# Substitutions in a minibinder against a Photobacterium DUF4426 domain-containing protein

The binder covers a surface of the Photobacterium DUF4426 domain-containing protein where a short helical segment, several strands and an acidic loop meet. Two target phenylalanines lie among its polar side chains and backbone groups.

Target sequence: MALNMKYLLSVILLLISQLSYADHSHQFEQLEVRYSVIPTTFISDKIAASYGIKRKQCYALMKVSVFNTEQAGKPSLNTKINGKMFSGLGEKKRLRFRRIQEGYKIYYLAQFKHPPQAEFKFVVNIHHQNKPHQLKFDQTLFSDNEPFSASALLLYPQRLS

Starting 91-residue minibinder: SSSVLDKDLLQYAQNIKGSMIQNRALGEINDGSMKTFVSSAIRARRIFAEHHGVDSPDLRRLREMRAAKDYDYDEVMAIVERMIAEYEAAV

Predicted structure:
Amino acid sequence: MALNMKYLLSVILLLISQLSYADHSHQFEQLEVRYSVIPTTFISDKIAASYGIKRKQCYALMKVSVFNTEQAGKPSLNTKINGKMFSGLGEKKRLRFRRIQEGYKIYYLAQFKHPPQAEFKFVVNIHHQNKPHQLKFDQTLFSDNEPFSASALLLYPQRLS
Amino acid sequence: SSSVLDKDLLQYAQNIKGSMIQNRALGEINDGSMKTFVSSAIRARRIFAEHHGVDSPDLRRLREMRAAKDYDYDEVMAIVERMIAEYEAAV
């Protein structure tokens, strides 16, 4: 219901909404965290200009929203947030979050450059009322700079032995 | 893993659709934005077709649009919606 209702509301509200994309949800005990990672080239020129987002290949935007599920209306929460991105080649990059408040809505944006590798691990730490919560997820980030191909996985050293 | 790739391709297709809707609502559908959506759809379709060893008439159609620089929003949206349905079934 929430994903279908959010999708329907997303279509209706896109005429007035600025950063609204399909997201994932993770439920902690008293918090719901919604998150998405999108290429910055998918963001409209007007929206990118409004948020100072660089629209370029190999740049992505992570959006994180935190909601109190214990309160009616599930309001957005002001939290402390940090995060890191890990590549398969050992690269570690800190995610620099900006807090955005639009009326009652609070959310966090991190713009980052990424190598054209296929899969990355993300760790996002969220603190609310001195309680830590850790969100972990994997996601493939795509790029035109190098062709992504399932056949390329056959060329790695483990397949050669 | 292959199931991770299919889930990521599904999300990517859903984000193409969301971006197309947003850009249309803001009056930003033009040759530049449509090139971005078509190129992104080609990328997803190519990866999926190669991974699953399947033919894709929609991939050929997207490549024709890009070569001609002649984009139709409704046709691209229909292709993206078919991508989403197909990728959901694979997940």
């Amino acid at each position: 219901m929430a994903l279908n209702m959010k999708y329907l509301l997303s279509v209706i509200l896109l005429l007035i909404s600025q950063l609204s994309y399909a997201d994932h949800s993770h439920q902690f005990e008293q918090l719901e965290v919604r998150y998405s990672v999108i290429p910055t080239t998918f963001i409209s020129d007007k929206i990118a200009a409004s948020y100072g987002i660089k629209r370029k290949q190999c740049y992505a935007l992570m959006k994180v929203s935190v909601f109190n599920t214990e309160q009616a209306g599930k309001p957005s929460l002001n939290t402390k947030i940090n995060g890191k991105m890990f590549s398969g080649l050992g690269e570690k990059k800190r995610l620099r979050f900006r807090r955005i408040q639009e009326g009652y809505k609070i959310y966090y944006l991190a713009q980052f450059k990424h190598p054209p590798q296929a899969e990355f691990k993300f760790v996002v730490n969220i603190h609310h009322q001195n309680k830590p919560h850790q969100l972990k997820f994997d996601q493939t980030l795509f790029s035109d700079n190098e062709p992504f191909s399932a056949s390329a996985l056959l060329l790695y050293p483990q397949r050669l032995s | 893993s292959s199931s991770v790739l299919d889930k990521d391709l599904l999300q990517y297709a859903q984000n193409i659709k969301g971006s197309m809707i947003q850009n249309r609502a803001l009056g930003e559908i033009n040759d530049g934005s449509m090139k971005t959506f078509v190129s992104s759809a080609i990328r997803a379709r190519r990866i999926f077709a190669e991974h699953h060893g399947v033919d894709s008439p929609d991939l050929r159609r997207l490549r024709e649009m890009r070569a001609a620089k002649d984009y139709d929003y409704d046709e691209v949206m229909a292709i993206v919606e078919r991508m989403i349905a197909e990728y959901e079934a694979a997940v």

The binder's first two helices lie across target F42 and F142, and the loop between them reaches target S44, D45 and K46. The structures and binding effects described here, however plausible, are computed rather than measured. Each candidate is built on, and compared with, the current lead, initially the starting design.

## R43→N

In helix 2, binder R43 rests against target F142 and S143 and forms a salt bridge with D144. Its replacement by asparagine is computed to be strongly favorable, and the candidate becomes the current lead. N43 hydrogen-bonds to the target backbone at S143 and N145, while binder Y12 gains a bond to the S143 backbone. A short amide probably fits this loop better than a long cation.

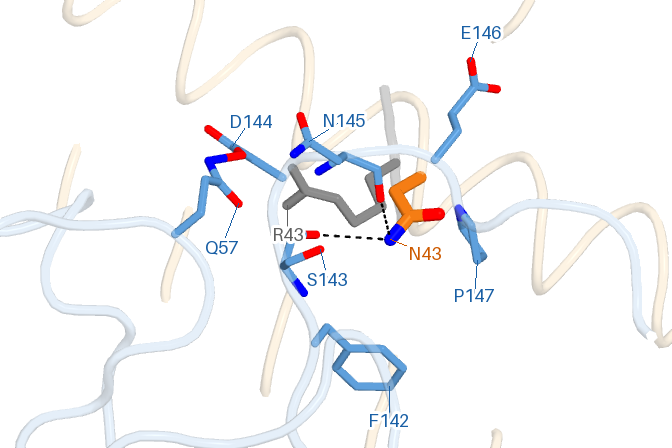
R43→N near target S143, D144 and N145, with the old side chain gray, the new one orange and target residues blue. These views use one predicted model apiece and draw its polar contacts as dashes; the text counts only contacts that most of the models share.

## Y12→P and E28→N

Binder Y12, in helix 1, contacts target F42, F142 and S143, while the binder's loop residue E28 bonds to the backbone of target D45 and K46. This candidate is predicted to bind far worse. No reliable bound arrangement emerges. Proline may both disturb the helix and forfeit aromatic packing, but the two substitutions cannot be separated.

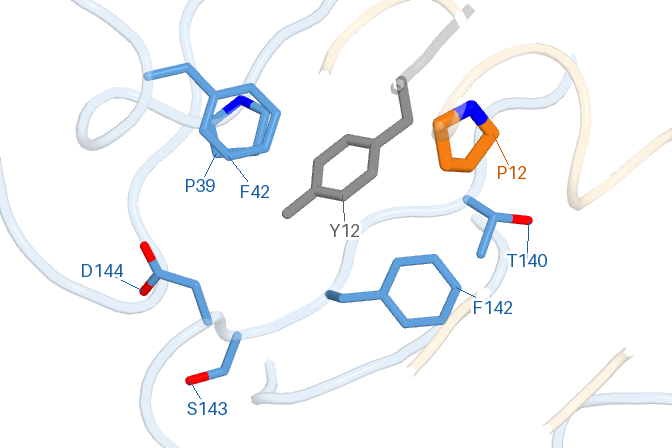
Y12→P with target F42, F142 and S143.

## R66→N

Binder R66, in helix 3, only grazes target E146. Asparagine is predicted to be neutral and is not kept. N66 makes no lasting contact with the target, and in this lead there is apparently little to lose.

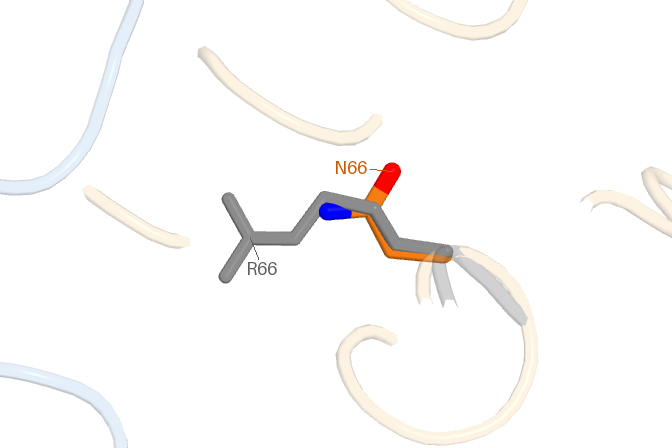
R66→N, with the old binder laid onto the new pose and no target residue near enough to draw.

## Q22→N

In the current lead, Q22 of helix 1 lies against target I16. Shortening it leaves predicted binding about the same, and glutamine stays. N22 merely brushes target Q18, suggesting that the original contact contributes little.

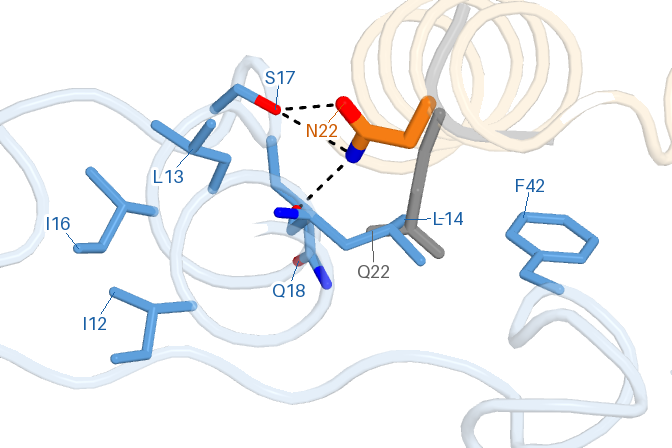
Q22→N near target I16, S17 and Q18.

## Y12→E and E28→S

These substitutions replace the binder ring that touches target F42 and F142 and the carboxylate that bonds to the target backbone at D45 and K46. The pair is computed to be highly unfavorable. The complex cannot be modelled with confidence, so new contacts are unknown. A charge beside two phenylalanines is plausibly costly, and serine may be too short to replace E28.

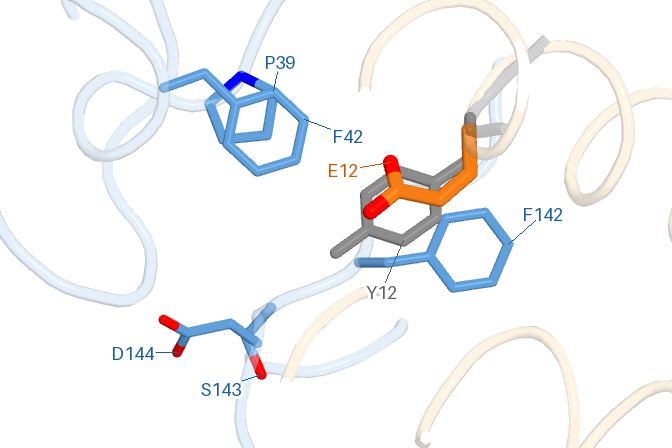
Y12→E laid onto the earlier design's pose, with target F42, F142 and D144.

## Q22→W

Binder Q22, which touches target I16, now becomes a bulky aromatic. The predicted effect is neutral, and the lead is unchanged. W22 settles against target L14 and S17, but with smaller and larger residues both tolerated, this position appears permissive.

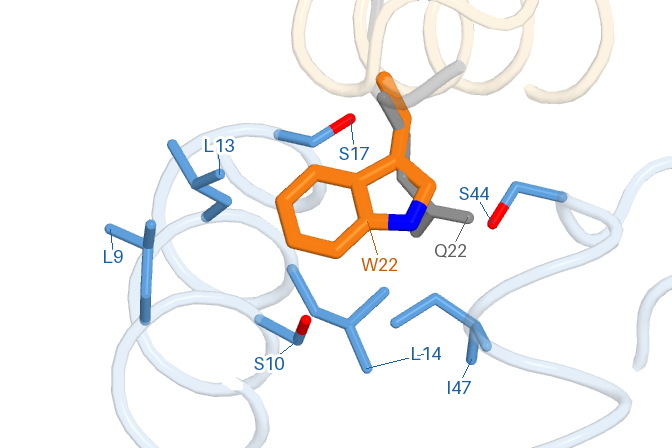
Q22→W near target L14, S17 and I47.

## R63→G

Binder R63 reaches from helix 3 to form a salt bridge with target E146. Glycine here is predicted to be deleterious. The bridge disappears, as does the contact of binder N15 with target I38. Lost charge pairing is the likely cause, perhaps compounded by a more flexible helix.

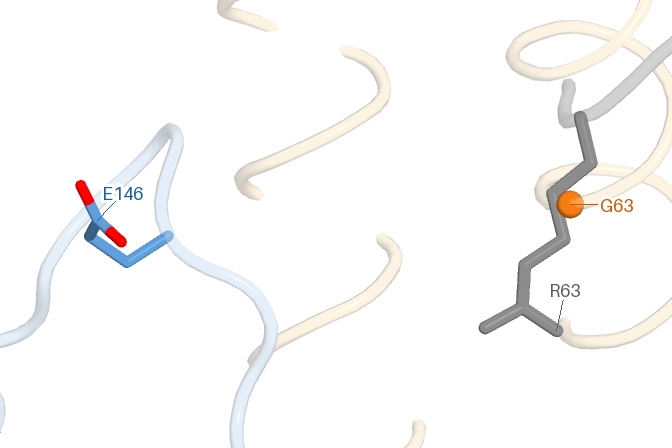
R63→G beside target E146.

## Q11→N and S40→A

Binder Q11, in helix 1, hydrogen-bonds to target H24 and Q139; binder S40, in helix 2, sits against target F42 and D144. The candidate is predicted to bind better, and both substitutions are carried forward. N11 keeps the H24 bond, while A40 keeps its packing and adds a backbone-to-backbone hydrogen bond with D144. Binder Y12 also bonds to D144. Smaller side chains may let the helices seat more closely, though neither substitution can be credited alone.

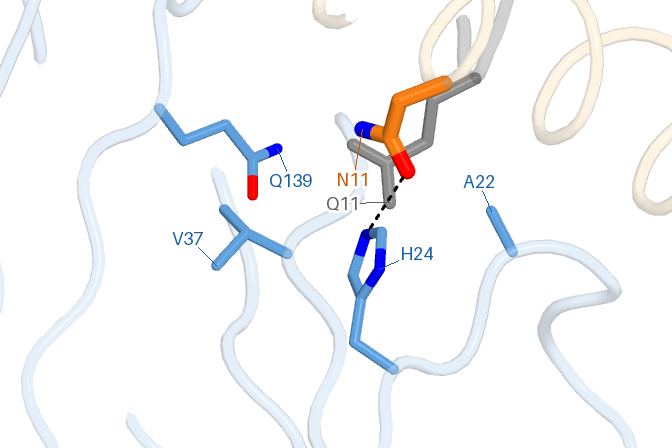
Q11→N with target A22, H24, V37 and Q139.

## A13→V and Q14→E

In helix 1, binder A13 has no persistent target partner, and Q14 touches target A22. Together the substitutions are computed to be neutral, and neither is retained. V13 remains out of contact and E14 only skims A22, consistent with peripheral positions.

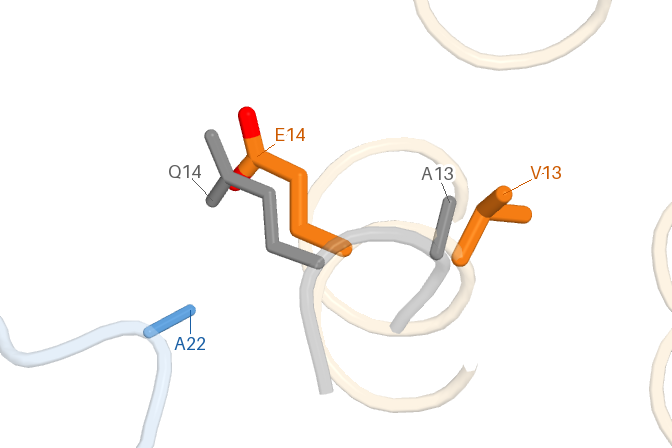
Q14→E and A13→V with target A22.

## L26→R and I47→K

Binder L26, late in helix 1, touches target L13 and I47 and bonds through its backbone to target K46. The binder's own I47, in helix 2, leans on target F142. Making both cationic is predicted to be deleterious. R26 loses the K46 bond, while K47 still meets F142 and bonds to target Q117; binder L5 leaves F142. Charge may disrupt the nonpolar cover of that ring, although either substitution could be responsible.

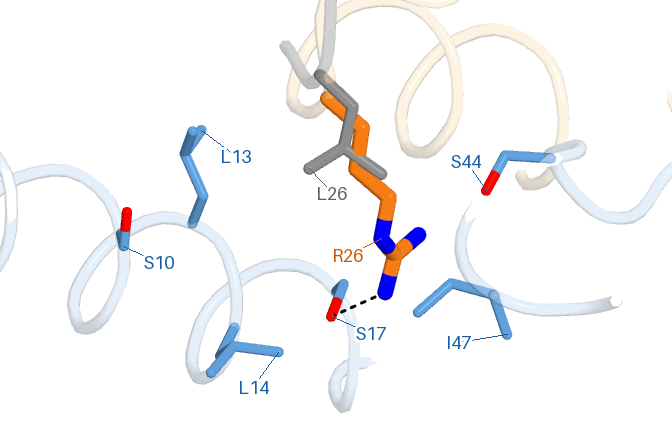
L26→R near target L13, S44 and I47.

## E28→F and R66→P

Binder E28 bonds to the target backbone at D45 and K46, and in the current lead binder R66 forms a salt bridge with target E146. This combination is computed to be unfavorable. F28 lies against target S44, K46 and I47 without those hydrogen bonds, and P66 loses the bridge. Either loss could matter, as could proline's distortion of helix 3.

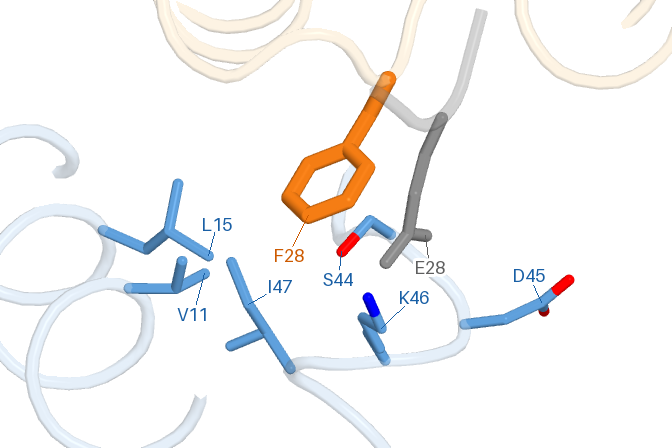
E28→F with target S44, D45, K46 and I47.

## Y12→R and Q22→E

Binder Y12 now touches both target phenylalanines and bonds to target S143 and D144, whereas binder Q22 scarcely reaches target L19 and I47. The candidate is predicted to bind much worse. R12 retains only the F142 contact, E22 meets target L15, and binder A40 loses its packing against D144. Given the earlier tolerance at position 22, losing tyrosine is the likelier cause, though it is not isolated.

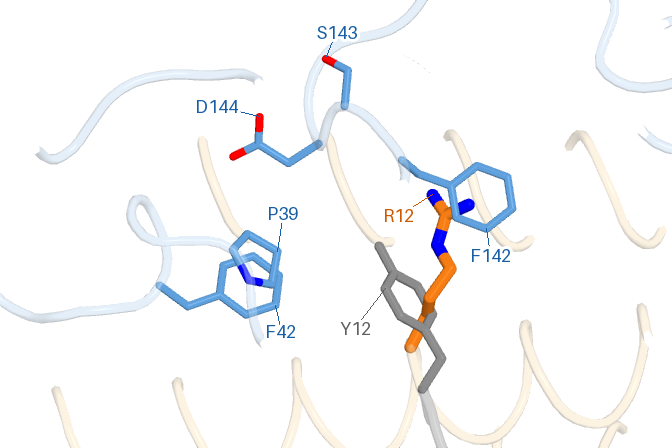
Y12→R with target F42, F142, S143 and D144.

## N11→H

Binder N11 hydrogen-bonds to target H24. Histidine in its place is computed to be unfavorable. H11 touches H24 without bonding to it, and binder N15 loses its bond to the backbone of target V37. The ring probably cannot reproduce the small amide's geometry.

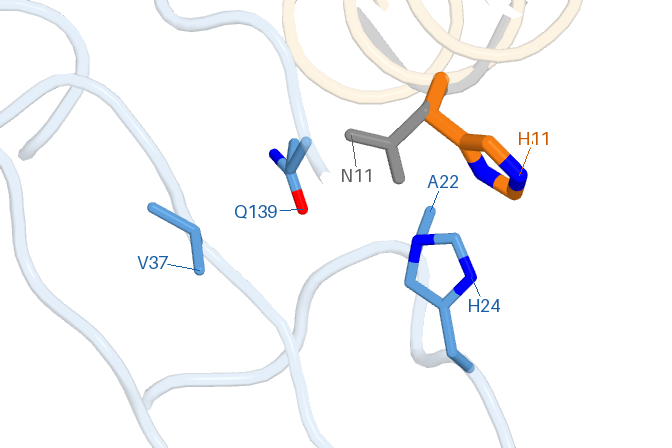
N11→H near target H24 and V37.

## N11→Q and N23→H

Both positions lie in helix 1, where N11 bonds to target H24, and N23 bonds to the target F42 backbone and touches S44. The pair is predicted to be deleterious. Q11 rests on H24 and H23 on target I43 and S44, with both hydrogen bonds gone, along with that from binder N15 to target V37. New bonds from binder S19 and Q22 apparently do not compensate.

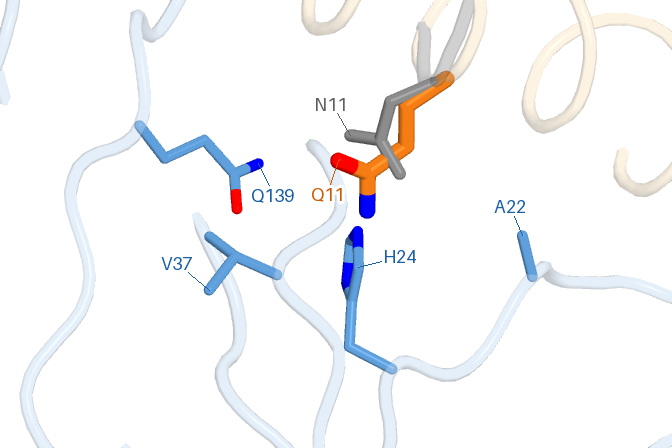
N11→Q near target H24, V37 and Q139.

## F37→Y and R46→E

In helix 2, binder F37 contacts target F42, while binder R46 lies along target E146 and P147 and pairs with the glutamate's charge. With both replaced, the design is predicted to bind worse. Neither new residue holds a stable target contact. Charge reversal beside the acidic loop is a plausible cause, but lost F42 packing may contribute.

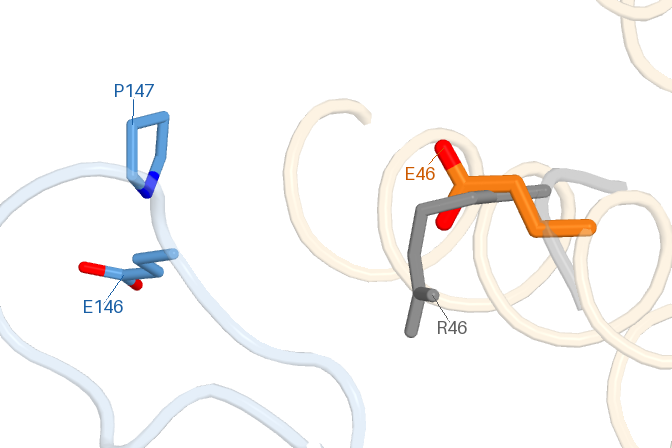
R46→E beside target E146 and P147.

## D8→S and S19→G

In helix 1, binder D8 hydrogen-bonds to target T140 and touches Q139 and F142, close to the like-charged E119. Binder S19 rests on target F42. The substitutions are predicted to be beneficial, and both enter the current lead. S8 keeps the bond to the T140 backbone, G19 lightly touches target Y21 and F42, and binder V4 gains contacts with target E119, D138 and Q139. Relieved repulsion may let the helix's first turns approach the strands, although glycine's share is unresolved.

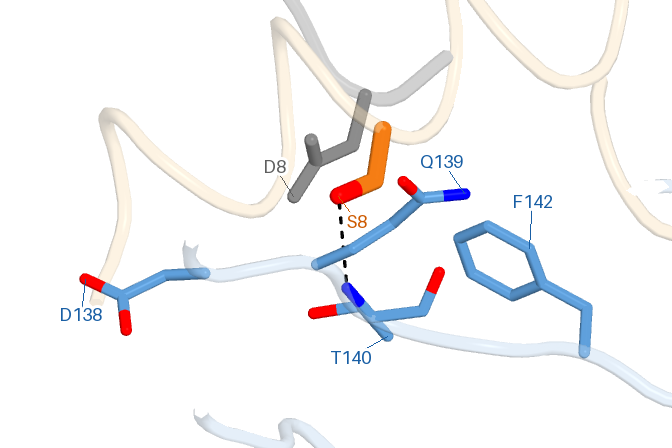
D8→S with target D138, Q139, T140 and F142.

## L26→R

Binder L26 lies against target K46 and I47, with a backbone bond to K46. Arginine alone is computed to be neutral and is not adopted. R26 lacks that bond but adds contacts with target L14 and S44. This tolerance points to I47→K as the liability in the earlier pair, although the lead has since changed.

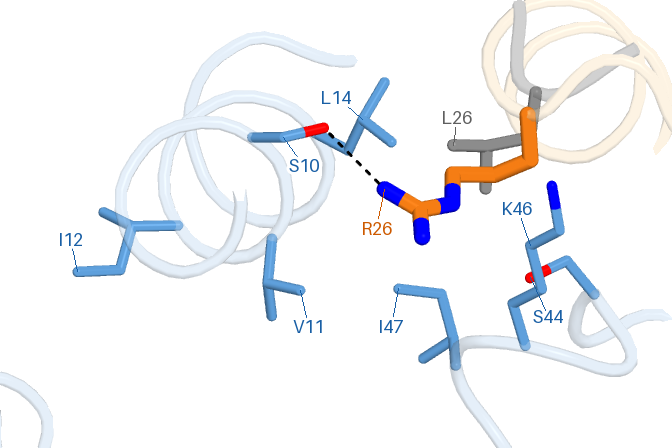
L26→R near target L14, S44, K46 and I47.

## S8→F and R63→A

Binder S8 bonds to the backbone of target T140, and binder R63 pairs with target E146. Replacing both is predicted to be strongly deleterious. F8 touches target T140 and F142 without the hydrogen bond, A63 loses the salt bridge, and binder V4 loses its strand contacts. The bulky ring may push helix 1 away, adding to a penalty like that of R63→G.

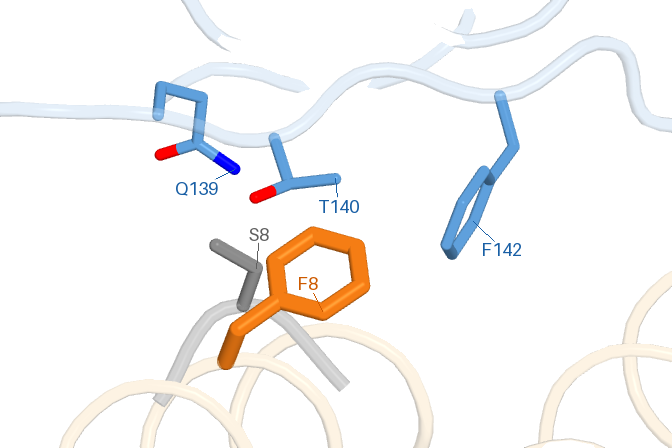
S8→F with target Q139, T140 and F142.

## The design with D8→S, Q11→N, S19→G, S40→A and R43→N

The best design of the series carries these five substitutions. Its interface is modelled with confidence, and it is predicted to bind far better than the start.

Final sequence: SSSVLDKSLLNYAQNIKGGMIQNRALGEINDGSMKTFVSAAINARRIFAEHHGVDSPDLRRLREMRAAKDYDYDEVMAIVERMIAEYEAAV

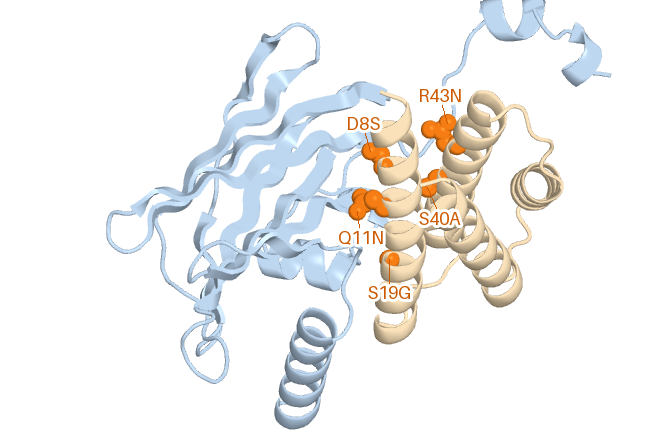
The final complex, with the target pale blue, the binder pale orange and side chains that differ from the start as orange spheres.

The predictions favor a binder that covers target F42 and F142 with tyrosine at position 12, surrounded by nonpolar binder residues such as L9, I16, F37 and I47. Around this center they favor short hydrogen-bonding side chains: most clearly asparagine at 43 for the target loop's backbone, and asparagine at 11 for target H24. Small, uncharged residues at 8, 19 and 40, and the backbone-binding N23 and E28, are supported only by paired substitutions. Target E146 calls for positive charge, supplied by binder arginines 46, 63 and 66, with the most direct evidence for R63.

Binder positions 13, 14, 22 and 26 appear to tolerate some variation. The predictions argue against replacing Y12, enlarging N11 or removing R63 and, less directly, against bulk or negative charge at 8, an acid at 46, lysine at 47 and proline within the helices.